# Tuning a nanobody against a response regulatory domain

The target is a response regulatory domain-containing protein from Alphaproteobacteria.

Target sequence: MPLRILVVEDEMTIALMIEDMLIQLGHEVVELAMRLPRAEELARQAAFDLALLDVNLDGRKSFPVADILSARGIPFVFATGYGASGLENGYSHCPVVTKPFMMEDLKTVIDSLPLPRA

Starting nanobody, numbered sequentially along the chain: EVQLVESGGGLVQPGGSLRLSCAASGFTIDYEYVIGWVRRAPGKGEELVARIRLFRGTTSYADSVKGRFTISADISKNTAYLQMNSLRVEDTAVYYCARLLGFSKRFTINADYWGQGTLVTVSS

Folding the sequences together gives this model.
Amino acid sequence: MPLRILVVEDEMTIALMIEDMLIQLGHEVVELAMRLPRAEELARQAAFDLALLDVNLDGRKSFPVADILSARGIPFVFATGYGASGLENGYSHCPVVTKPFMMEDLKTVIDSLPLPRA
Amino acid sequence: EVQLVESGGGLVQPGGSLRLSCAASGFTIDYEYVIGWVRRAPGKGEELVARIRLFRGTTSYADSVKGRFTISADISKNTAYLQMNSLRVEDTAVYYCARLLGFSKRFTINADYWGQGTLVTVSS
Repeated sequence: MPLRILVVEDEMTIALMIEDMLIQLGHEVVELAMRLPRAEELARQAAFDLALLDVNLDGRKSFPVADILSARGIPFVFATGYGASGLENGYSHCPVVTKPFMMEDLKTVIDSLPLPRA
Repeated sequence: EVQLVESGGGLVQPGGSLRLSCAASGFTIDYEYVIGWVRRAPGKGEELVARIRLFRGTTSYADSVKGRFTISADISKNTAYLQMNSLRVEDTAVYYCARLLGFSKRFTINADYWGQGTLVTVSS
């Protein structure tokens, strides 16, 4: 059941905390992106099962990454300070975890995703 | 433009040591990137021997080199290194620096940029 997860997060302290939470949940963070160009490269080419996307990434929105993941059929979750209501049109139905979140919040949202059985 | 330039290869006797360098340009070796060393020996396919992700300083190695090779990076010099100790004739290969597209527990080669390679010959 372990998932290979891409984390897209521009603050190192938050990225470390997210990785610790995901490992404790039995998952693997296979890559970290902190800036939009790298996140887009990984979204296009890397192998993983799920992405956790901070909506705000170094002063830019991560929606282009979500577009790439959607085209590849890879599930993702947005991390946002404003909940689903803070997402632009076209993204309002995407899974969301509201910052600040705890490990249980991550578990709940990940468990709710229509992921392929391992 | 992304470039990776290897150096430090050469001829060495069994039991000897070499340090390979991989100078990067066009990007910064930092938390977002995974750098690996891949070798190609005569008559054999490519083998990923070592990789490093600076996020937490995570490294991993092929079983064939564990305990003998050490990968590291110096962010201030934008350079990755492969310290090769206790070299064996079987380590003879062209060694390539590569920028990898992830750091999963599967020890596979998936790279978007490669260097030209540096030859390491281990012979008495």

Every structure and binding outcome here is a computer prediction, not a measurement.

## 1. Val34Ser

Against the target, Val34Ser makes for a worse predicted binder. The nanobody's Val34, in CDR1, only grazes target Glu31 and Arg38. Serine is smaller and could form a hydrogen bond, but the candidate has no reliably modelled pose, so contacts cannot explain the decline.

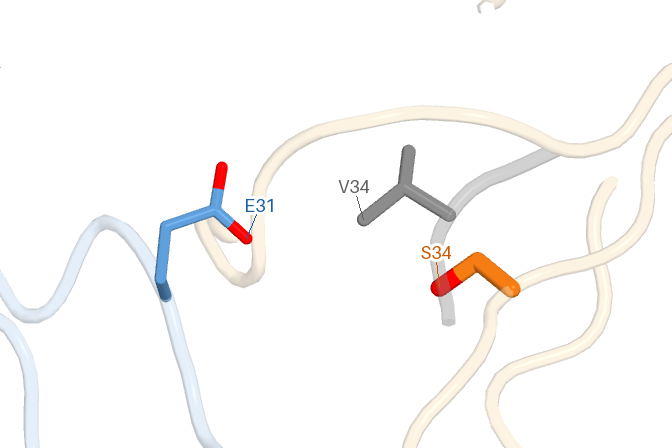
Val34Ser beside target Glu31, with the old side chain in gray, the new one in orange and the target in blue. Here and below, any dashes link polar atoms that lie close in one sampled model; only those that persist from model to model count as bonds in the text.

## 2. Tyr31Val + Val34Ser

The short version for Tyr31Val + Val34Ser: far worse predicted binding. The binder's Tyr31 rests against target Met12, and this pair shrinks two CDR1 side chains at once. No dependable complex emerges to show whether valine keeps that contact.

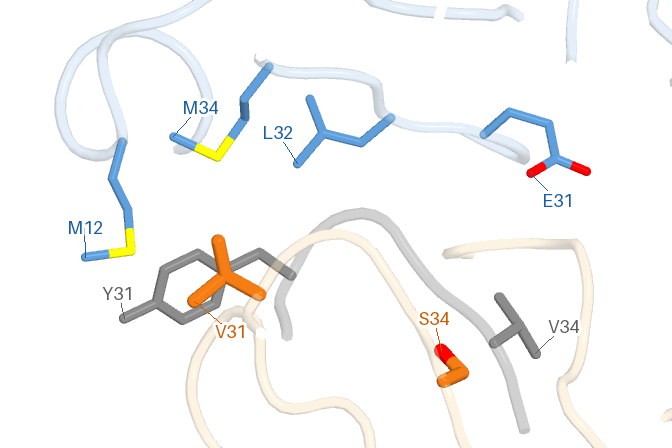
Tyr31Val + Val34Ser near target Met12, Glu31, Leu32 and Met34.

## 3. Glu32Leu + Lys105Asn

With Glu32Leu + Lys105Asn, the predicted interface is far worse than that of the working design, still the starting sequence. Binder Glu32 packs along target Ala33, Met34, Arg35 and Arg38, hydrogen bonds to the backbone of Met34 and Arg35, and forms a salt bridge with Arg35. Leucine's side chain cannot make those polar bonds, a plausible reason the pose becomes uncertain. Changing CDR3's Lys105, which lies against target Glu28, may also contribute.

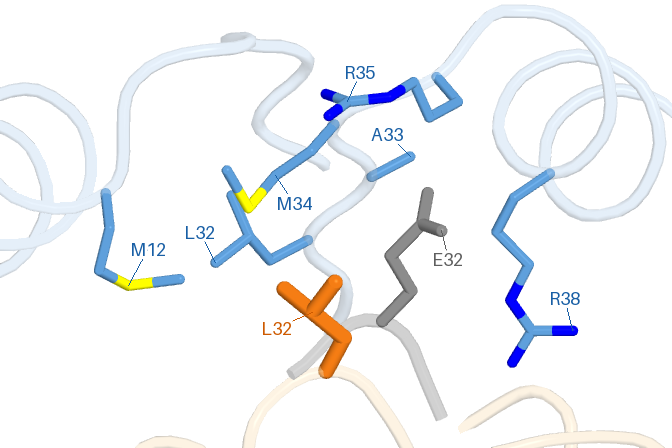
Glu32Leu among target Ala33, Met34, Arg35 and Arg38.

## 4. Phe55Tyr + Gly102Val

Phe55Tyr + Gly102Val is predicted to make a much poorer binder. In CDR2, Phe55 sits on target Met12, Ala15, Leu16, Glu19 and Leu32, while CDR3's Gly102 skims target Val30 and Glu31. A hydroxyl may fit that largely hydrophobic patch badly, or valine may strain a loop that needs glycine. Without a trustworthy pose, both remain guesses.

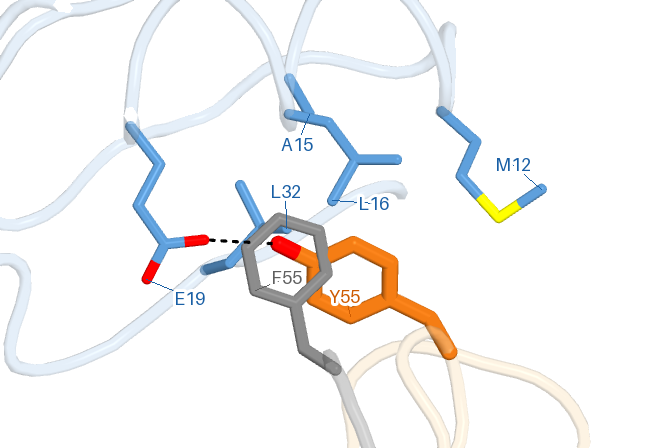
Phe55Tyr against target Met12, Ala15, Leu16, Glu19 and Leu32.

## 5. Phe55Ala + Asp112Thr

In short, Phe55Ala + Asp112Thr leaves predicted binding about the same. Alanine keeps only a light touch on target Leu16. Binder Arg53 also loses its hydrogen bond to the target's Val29 backbone, and binder Arg56 its packing on target Glu19. In CDR3, however, threonine replaces a negative charge near target Glu41 with a hydrogen bond to it. That gain may offset the losses, but neither mutation is kept.

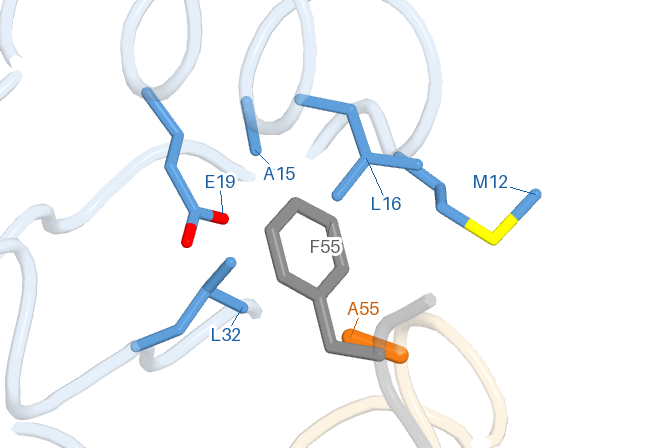
Phe55Ala with target Met12, Ala15, Leu16, Glu19 and Leu32.

## 6. Glu32His + Arg99Ser

The modelled interface for Glu32His + Arg99Ser falls far below the working design's. Histidine lacks the negative charge that binder Glu32 offers target Arg35. Serine in place of binder Arg99 removes a like charge near target Arg38, but also the means to form a salt bridge with target Glu41. Either sacrifice could explain why no clear pose appears.

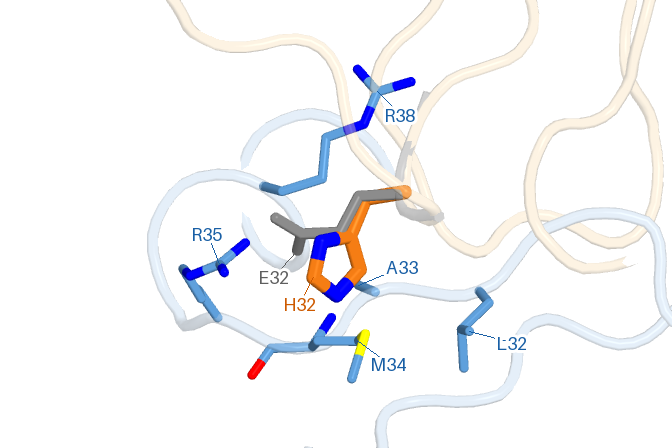
Glu32His, overlaid on the earlier design's pose, near target Met34, Arg35 and Arg38.

## 7. Asn110Met

Asn110Met makes for a far weaker binder in the prediction. CDR3's Asn110 only brushes target Gln45 and Ala46, yet with the longer, nonpolar methionine the nanobody cannot be placed with confidence. Such faint contacts do not explain so large a drop.

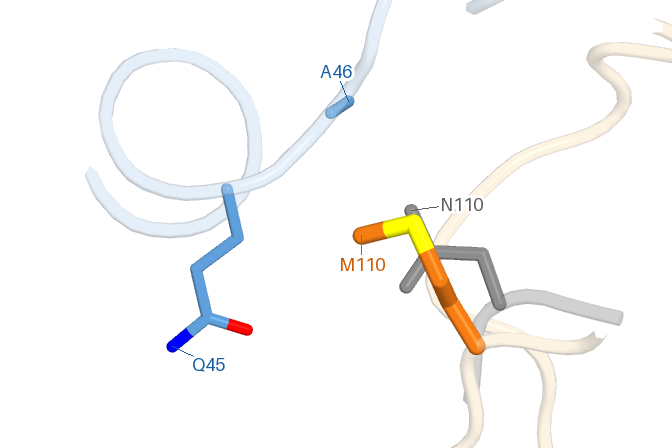
Asn110Met beside target Gln45 and Ala46.

## 8. Arg53Ala + Lys105Arg

The short version for Arg53Ala + Lys105Arg: much worse expected binding. CDR2's Arg53 forms a salt bridge with target Glu19 and a hydrogen bond to the target's Val29 backbone, neither possible for alanine's methyl group. That seems likelier to matter than the charge-preserving swap at binder position 105, though the two are untested separately and the new pose is unresolved.

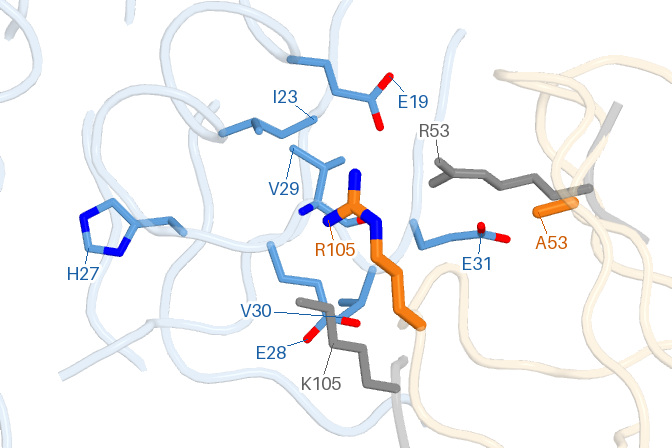
Arg53Ala + Lys105Arg, overlaid on the earlier design's pose, with target Glu19, Glu28, Val29 and Glu31.

## 9. Asp30Thr + Ser104Asn

For Asp30Thr + Ser104Asn, the computed interface is worse than the working design's. Binder Asp30 pairs with target Arg35, and binder Ser104 leans on target Val30. Neutral threonine cannot keep the salt bridge, which may account for the loss, but the pose is too uncertain to show how the larger asparagine fits.

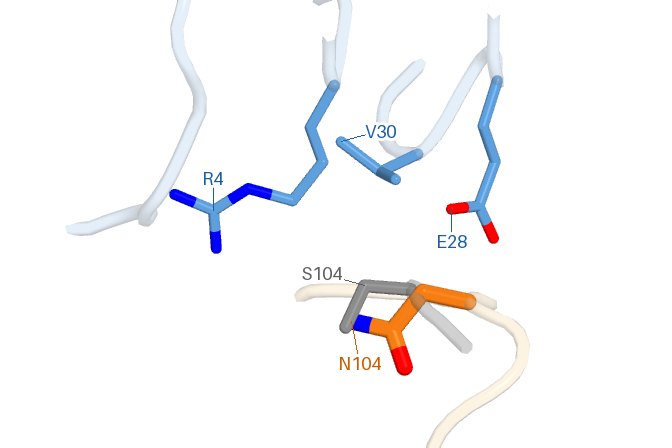
Ser104Asn near target Arg4, Glu28 and Val30.

## 10. Ser104Asp + Arg106Asp

Against the target, Ser104Asp + Arg106Asp makes for a better predicted binder. The binder's Arg106 holds a positive charge close to target Arg4, whereas its replacement makes no lasting contact. At binder position 104, packing on target Val30 fades to a light touch on Val30 and Glu28. With no new bond at either position, the benefit probably comes from a more negative CDR3 no longer repelling Arg4. Both mutations enter the working design.

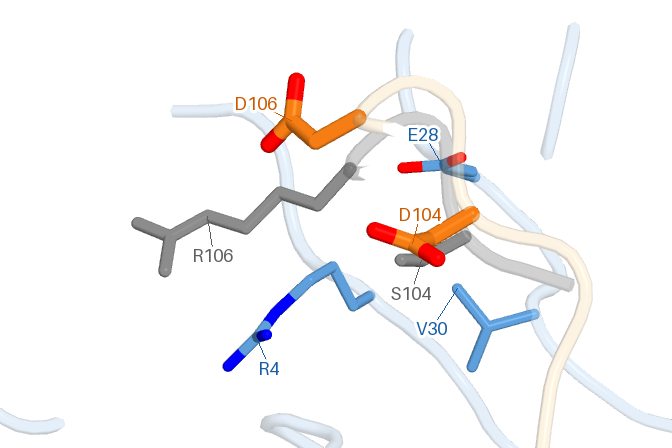
Ser104Asp + Arg106Asp near target Arg4, Glu28 and Val30.

## 11. Tyr31Val

In brief, Tyr31Val improves predicted binding. Valine packs against target Met12, as tyrosine does, so a compact hydrophobic group appears sufficient. Binder Arg53 loses its bond to the target's Val29 backbone and binder Arg56 its packing on target Glu19, leaving the gain unexplained by contacts. The mutation is kept, and its poor showing in candidate 2 suggests that the surrounding sequence matters.

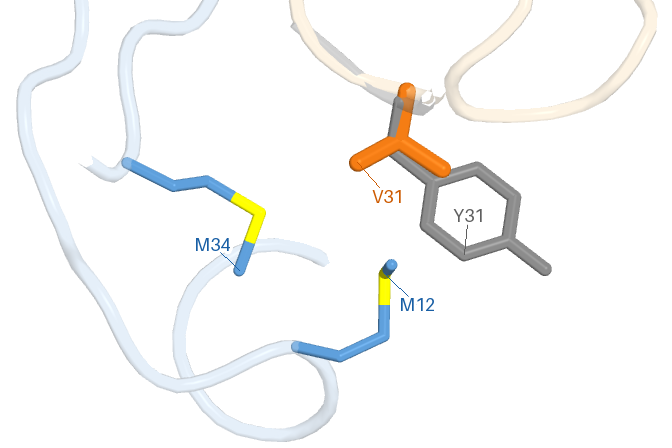
Tyr31Val beside target Met12 and Met34.

## 12. Val34Ser + Lys105Ser

With Val34Ser + Lys105Ser, the predicted interface is better than the working design's. Binder Ser34 hydrogen bonds to target Glu31, which valine hardly reaches. Binder Ser105 keeps the backbone hydrogen bond to target Glu28 and trades lysine's packing for a side-chain hydrogen bond. Salt bridges also appear from binder Arg53 to target Glu31 and from binder Asp104 to target Arg4.

Both mutations carry forward. Since Val34Ser alone sets the starting design back, it may need this new context, or Lys105Ser may supply the gain.

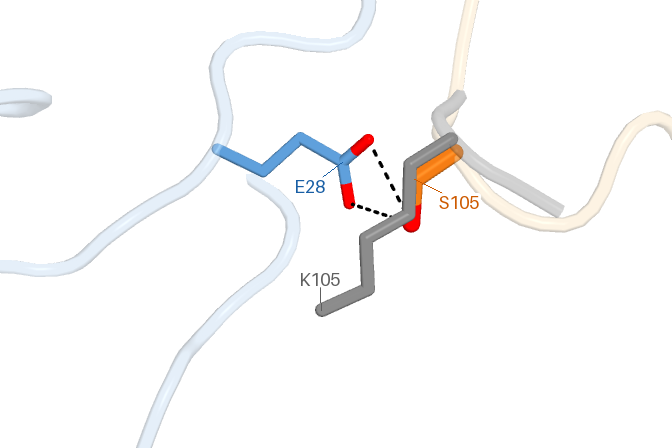
Lys105Ser beside target Glu28.

## 13. Arg53Asn + Asp112Ser

Arg53Asn + Asp112Ser is expected to make a far worse binder. In the working design, Arg53 bridges target Glu19 and Glu31, while binder Asp112 now pairs with target Arg38 despite lying near target Glu41. Shorter, neutral side chains cannot maintain these salt bridges, which may be why no convincing pose remains.

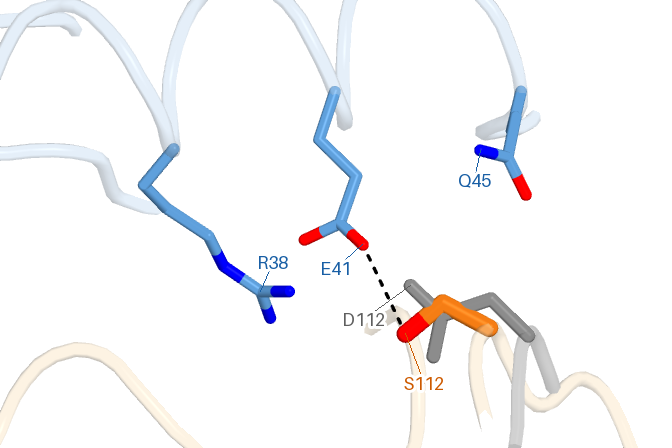
Asp112Ser near target Arg38, Glu41 and Gln45.

## 14. Tyr33Asp + Asp104Arg

The short version for Tyr33Asp + Asp104Arg: a steep fall in predicted binding. The binder gives up the Tyr33 ring that lies against target Arg38 and reverses the charge of Asp104, the partner of target Arg4. The new arrangement is uncertain, but renewed repulsion near Arg4 would be consistent with candidate 10.

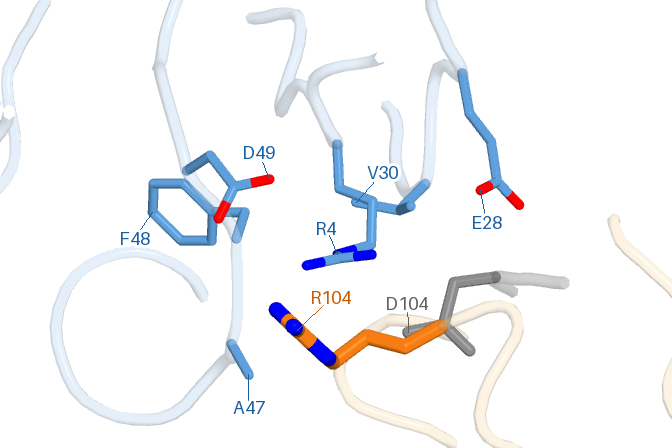
Asp104Arg with target Arg4, Glu28, Val30 and Asp49.

## 15. Glu32Trp + Arg99Glu

The interface computed for Glu32Trp + Arg99Glu is far poorer than the working design's. Tryptophan puts a bulky, neutral ring where binder Glu32 bonds to target Met34 and Arg35. Glutamate at binder position 99 might attract target Arg38 but repel target Glu41. No reliable pose emerges, and either mutation could be responsible.

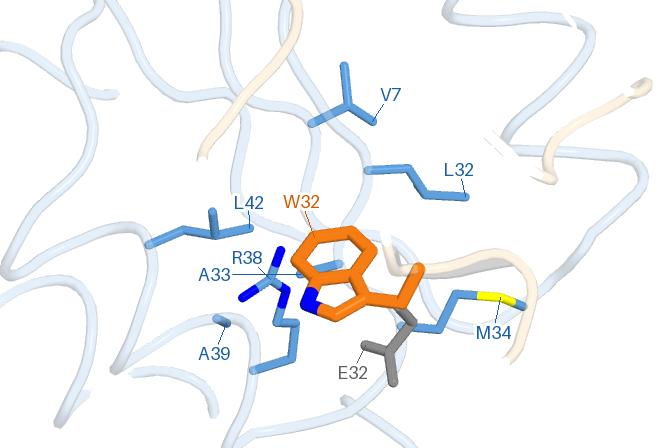
Glu32Trp, overlaid on the earlier design's pose, among target Leu32, Ala33, Met34 and Arg38.

## 16. Arg56Lys + Leu101Phe

Arg56Lys + Leu101Phe makes for a much worse modelled binder. Lysine retains the salt bridges to target Glu19 and Asp20, but loses arginine's hydrogen bond to the target's Leu16 backbone and its packing on Glu19. Phenylalanine covers target Leu42, Gln45 and Ala46, as leucine does.

Nearby, binder Gly102 and Phe103 gain contacts with target Glu31 and Val30, while binder Ser34, Leu100 and Ser105 lose hydrogen bonds to target Glu31, Arg38 and Glu28, respectively. These conservative-looking swaps seem to shift how the loops sit.

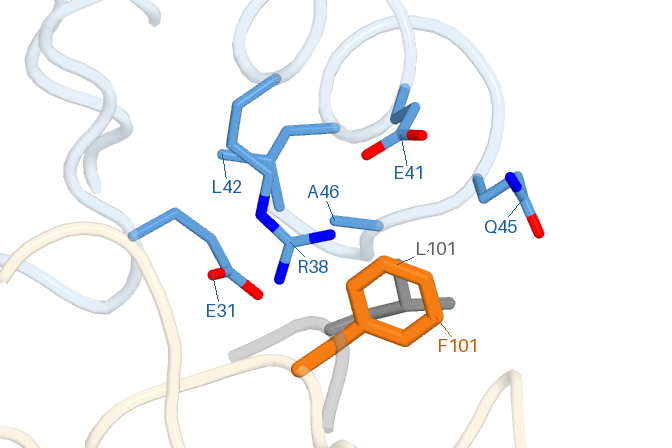
Leu101Phe against target Leu42, Gln45 and Ala46.

## 17. Leu101Ser + Asp104Gly

Put briefly, Leu101Ser + Asp104Gly gives far worse predicted binding. Small, polar serine is probably a poor substitute for binder Leu101 against target Leu42, Gln45 and Ala46. Glycine removes the side chain that pairs with target Arg4 and rests on target Val30. The candidate has no well-defined pose, and the two effects cannot be separated.

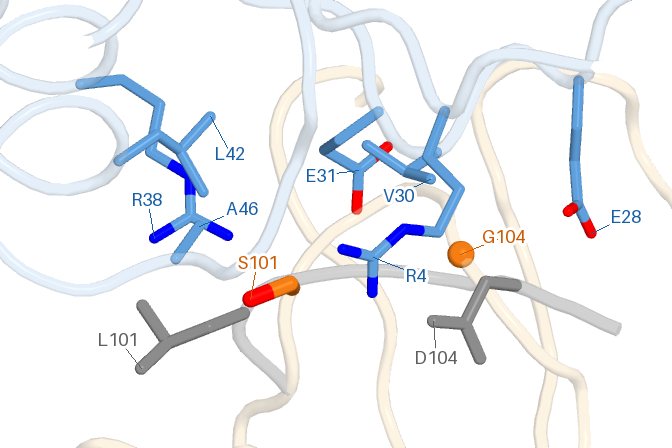
Leu101Ser + Asp104Gly, overlaid on the earlier design's pose, with target Arg4, Val30, Leu42 and Ala46.

## The final design

Candidate 12 is the best overall. It carries Tyr31Val + Val34Ser + Ser104Asp + Lys105Ser + Arg106Asp, has a confidently modelled interface, and is predicted to bind far better than the start.

Final sequence: EVQLVESGGGLVQPGGSLRLSCAASGFTIDVEYSIGWVRRAPGKGEELVARIRLFRGTTSYADSVKGRFTISADISKNTAYLQMNSLRVEDTAVYYCARLLGFDSDFTINADYWGQGTLVTVSS

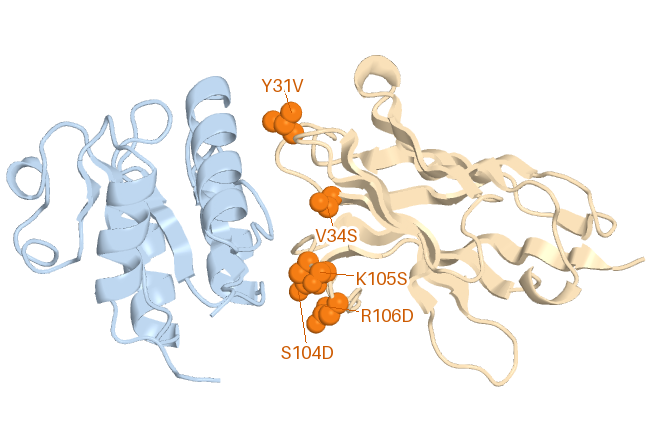
The final complex, with the target in pale blue, the binder in pale orange and side chains that differ from the start as orange spheres.

## What this target wants

The predictions favor matching charge patch by patch. The binder's acidic Asp30 and Glu32 meet target Arg35, its Asp112 meets target Arg38, and its Asp104 meets target Arg4. Binder arginines at 53, 56 and 99 serve the target's Glu19, Asp20, Glu31 and Glu41.

Around these pairs, the favored binder has serines at 34 and 105 hydrogen bonding to target Glu31 and Glu28. Packing comes from its Val31 on target Met12, its Tyr33 on target Arg38 and its Leu101 on target Leu42. Binder Phe55 covers the patch around target Leu16, although alanine is tolerated alongside Asp112Thr.

The predictions argue against positive charge near target Arg4, against replacing binder Glu32 or Arg53, and against assuming that a lightly touching residue such as binder Asn110 is free to change. Most of this evidence comes from paired mutations, so each preference is best rechecked as the surrounding sequence changes.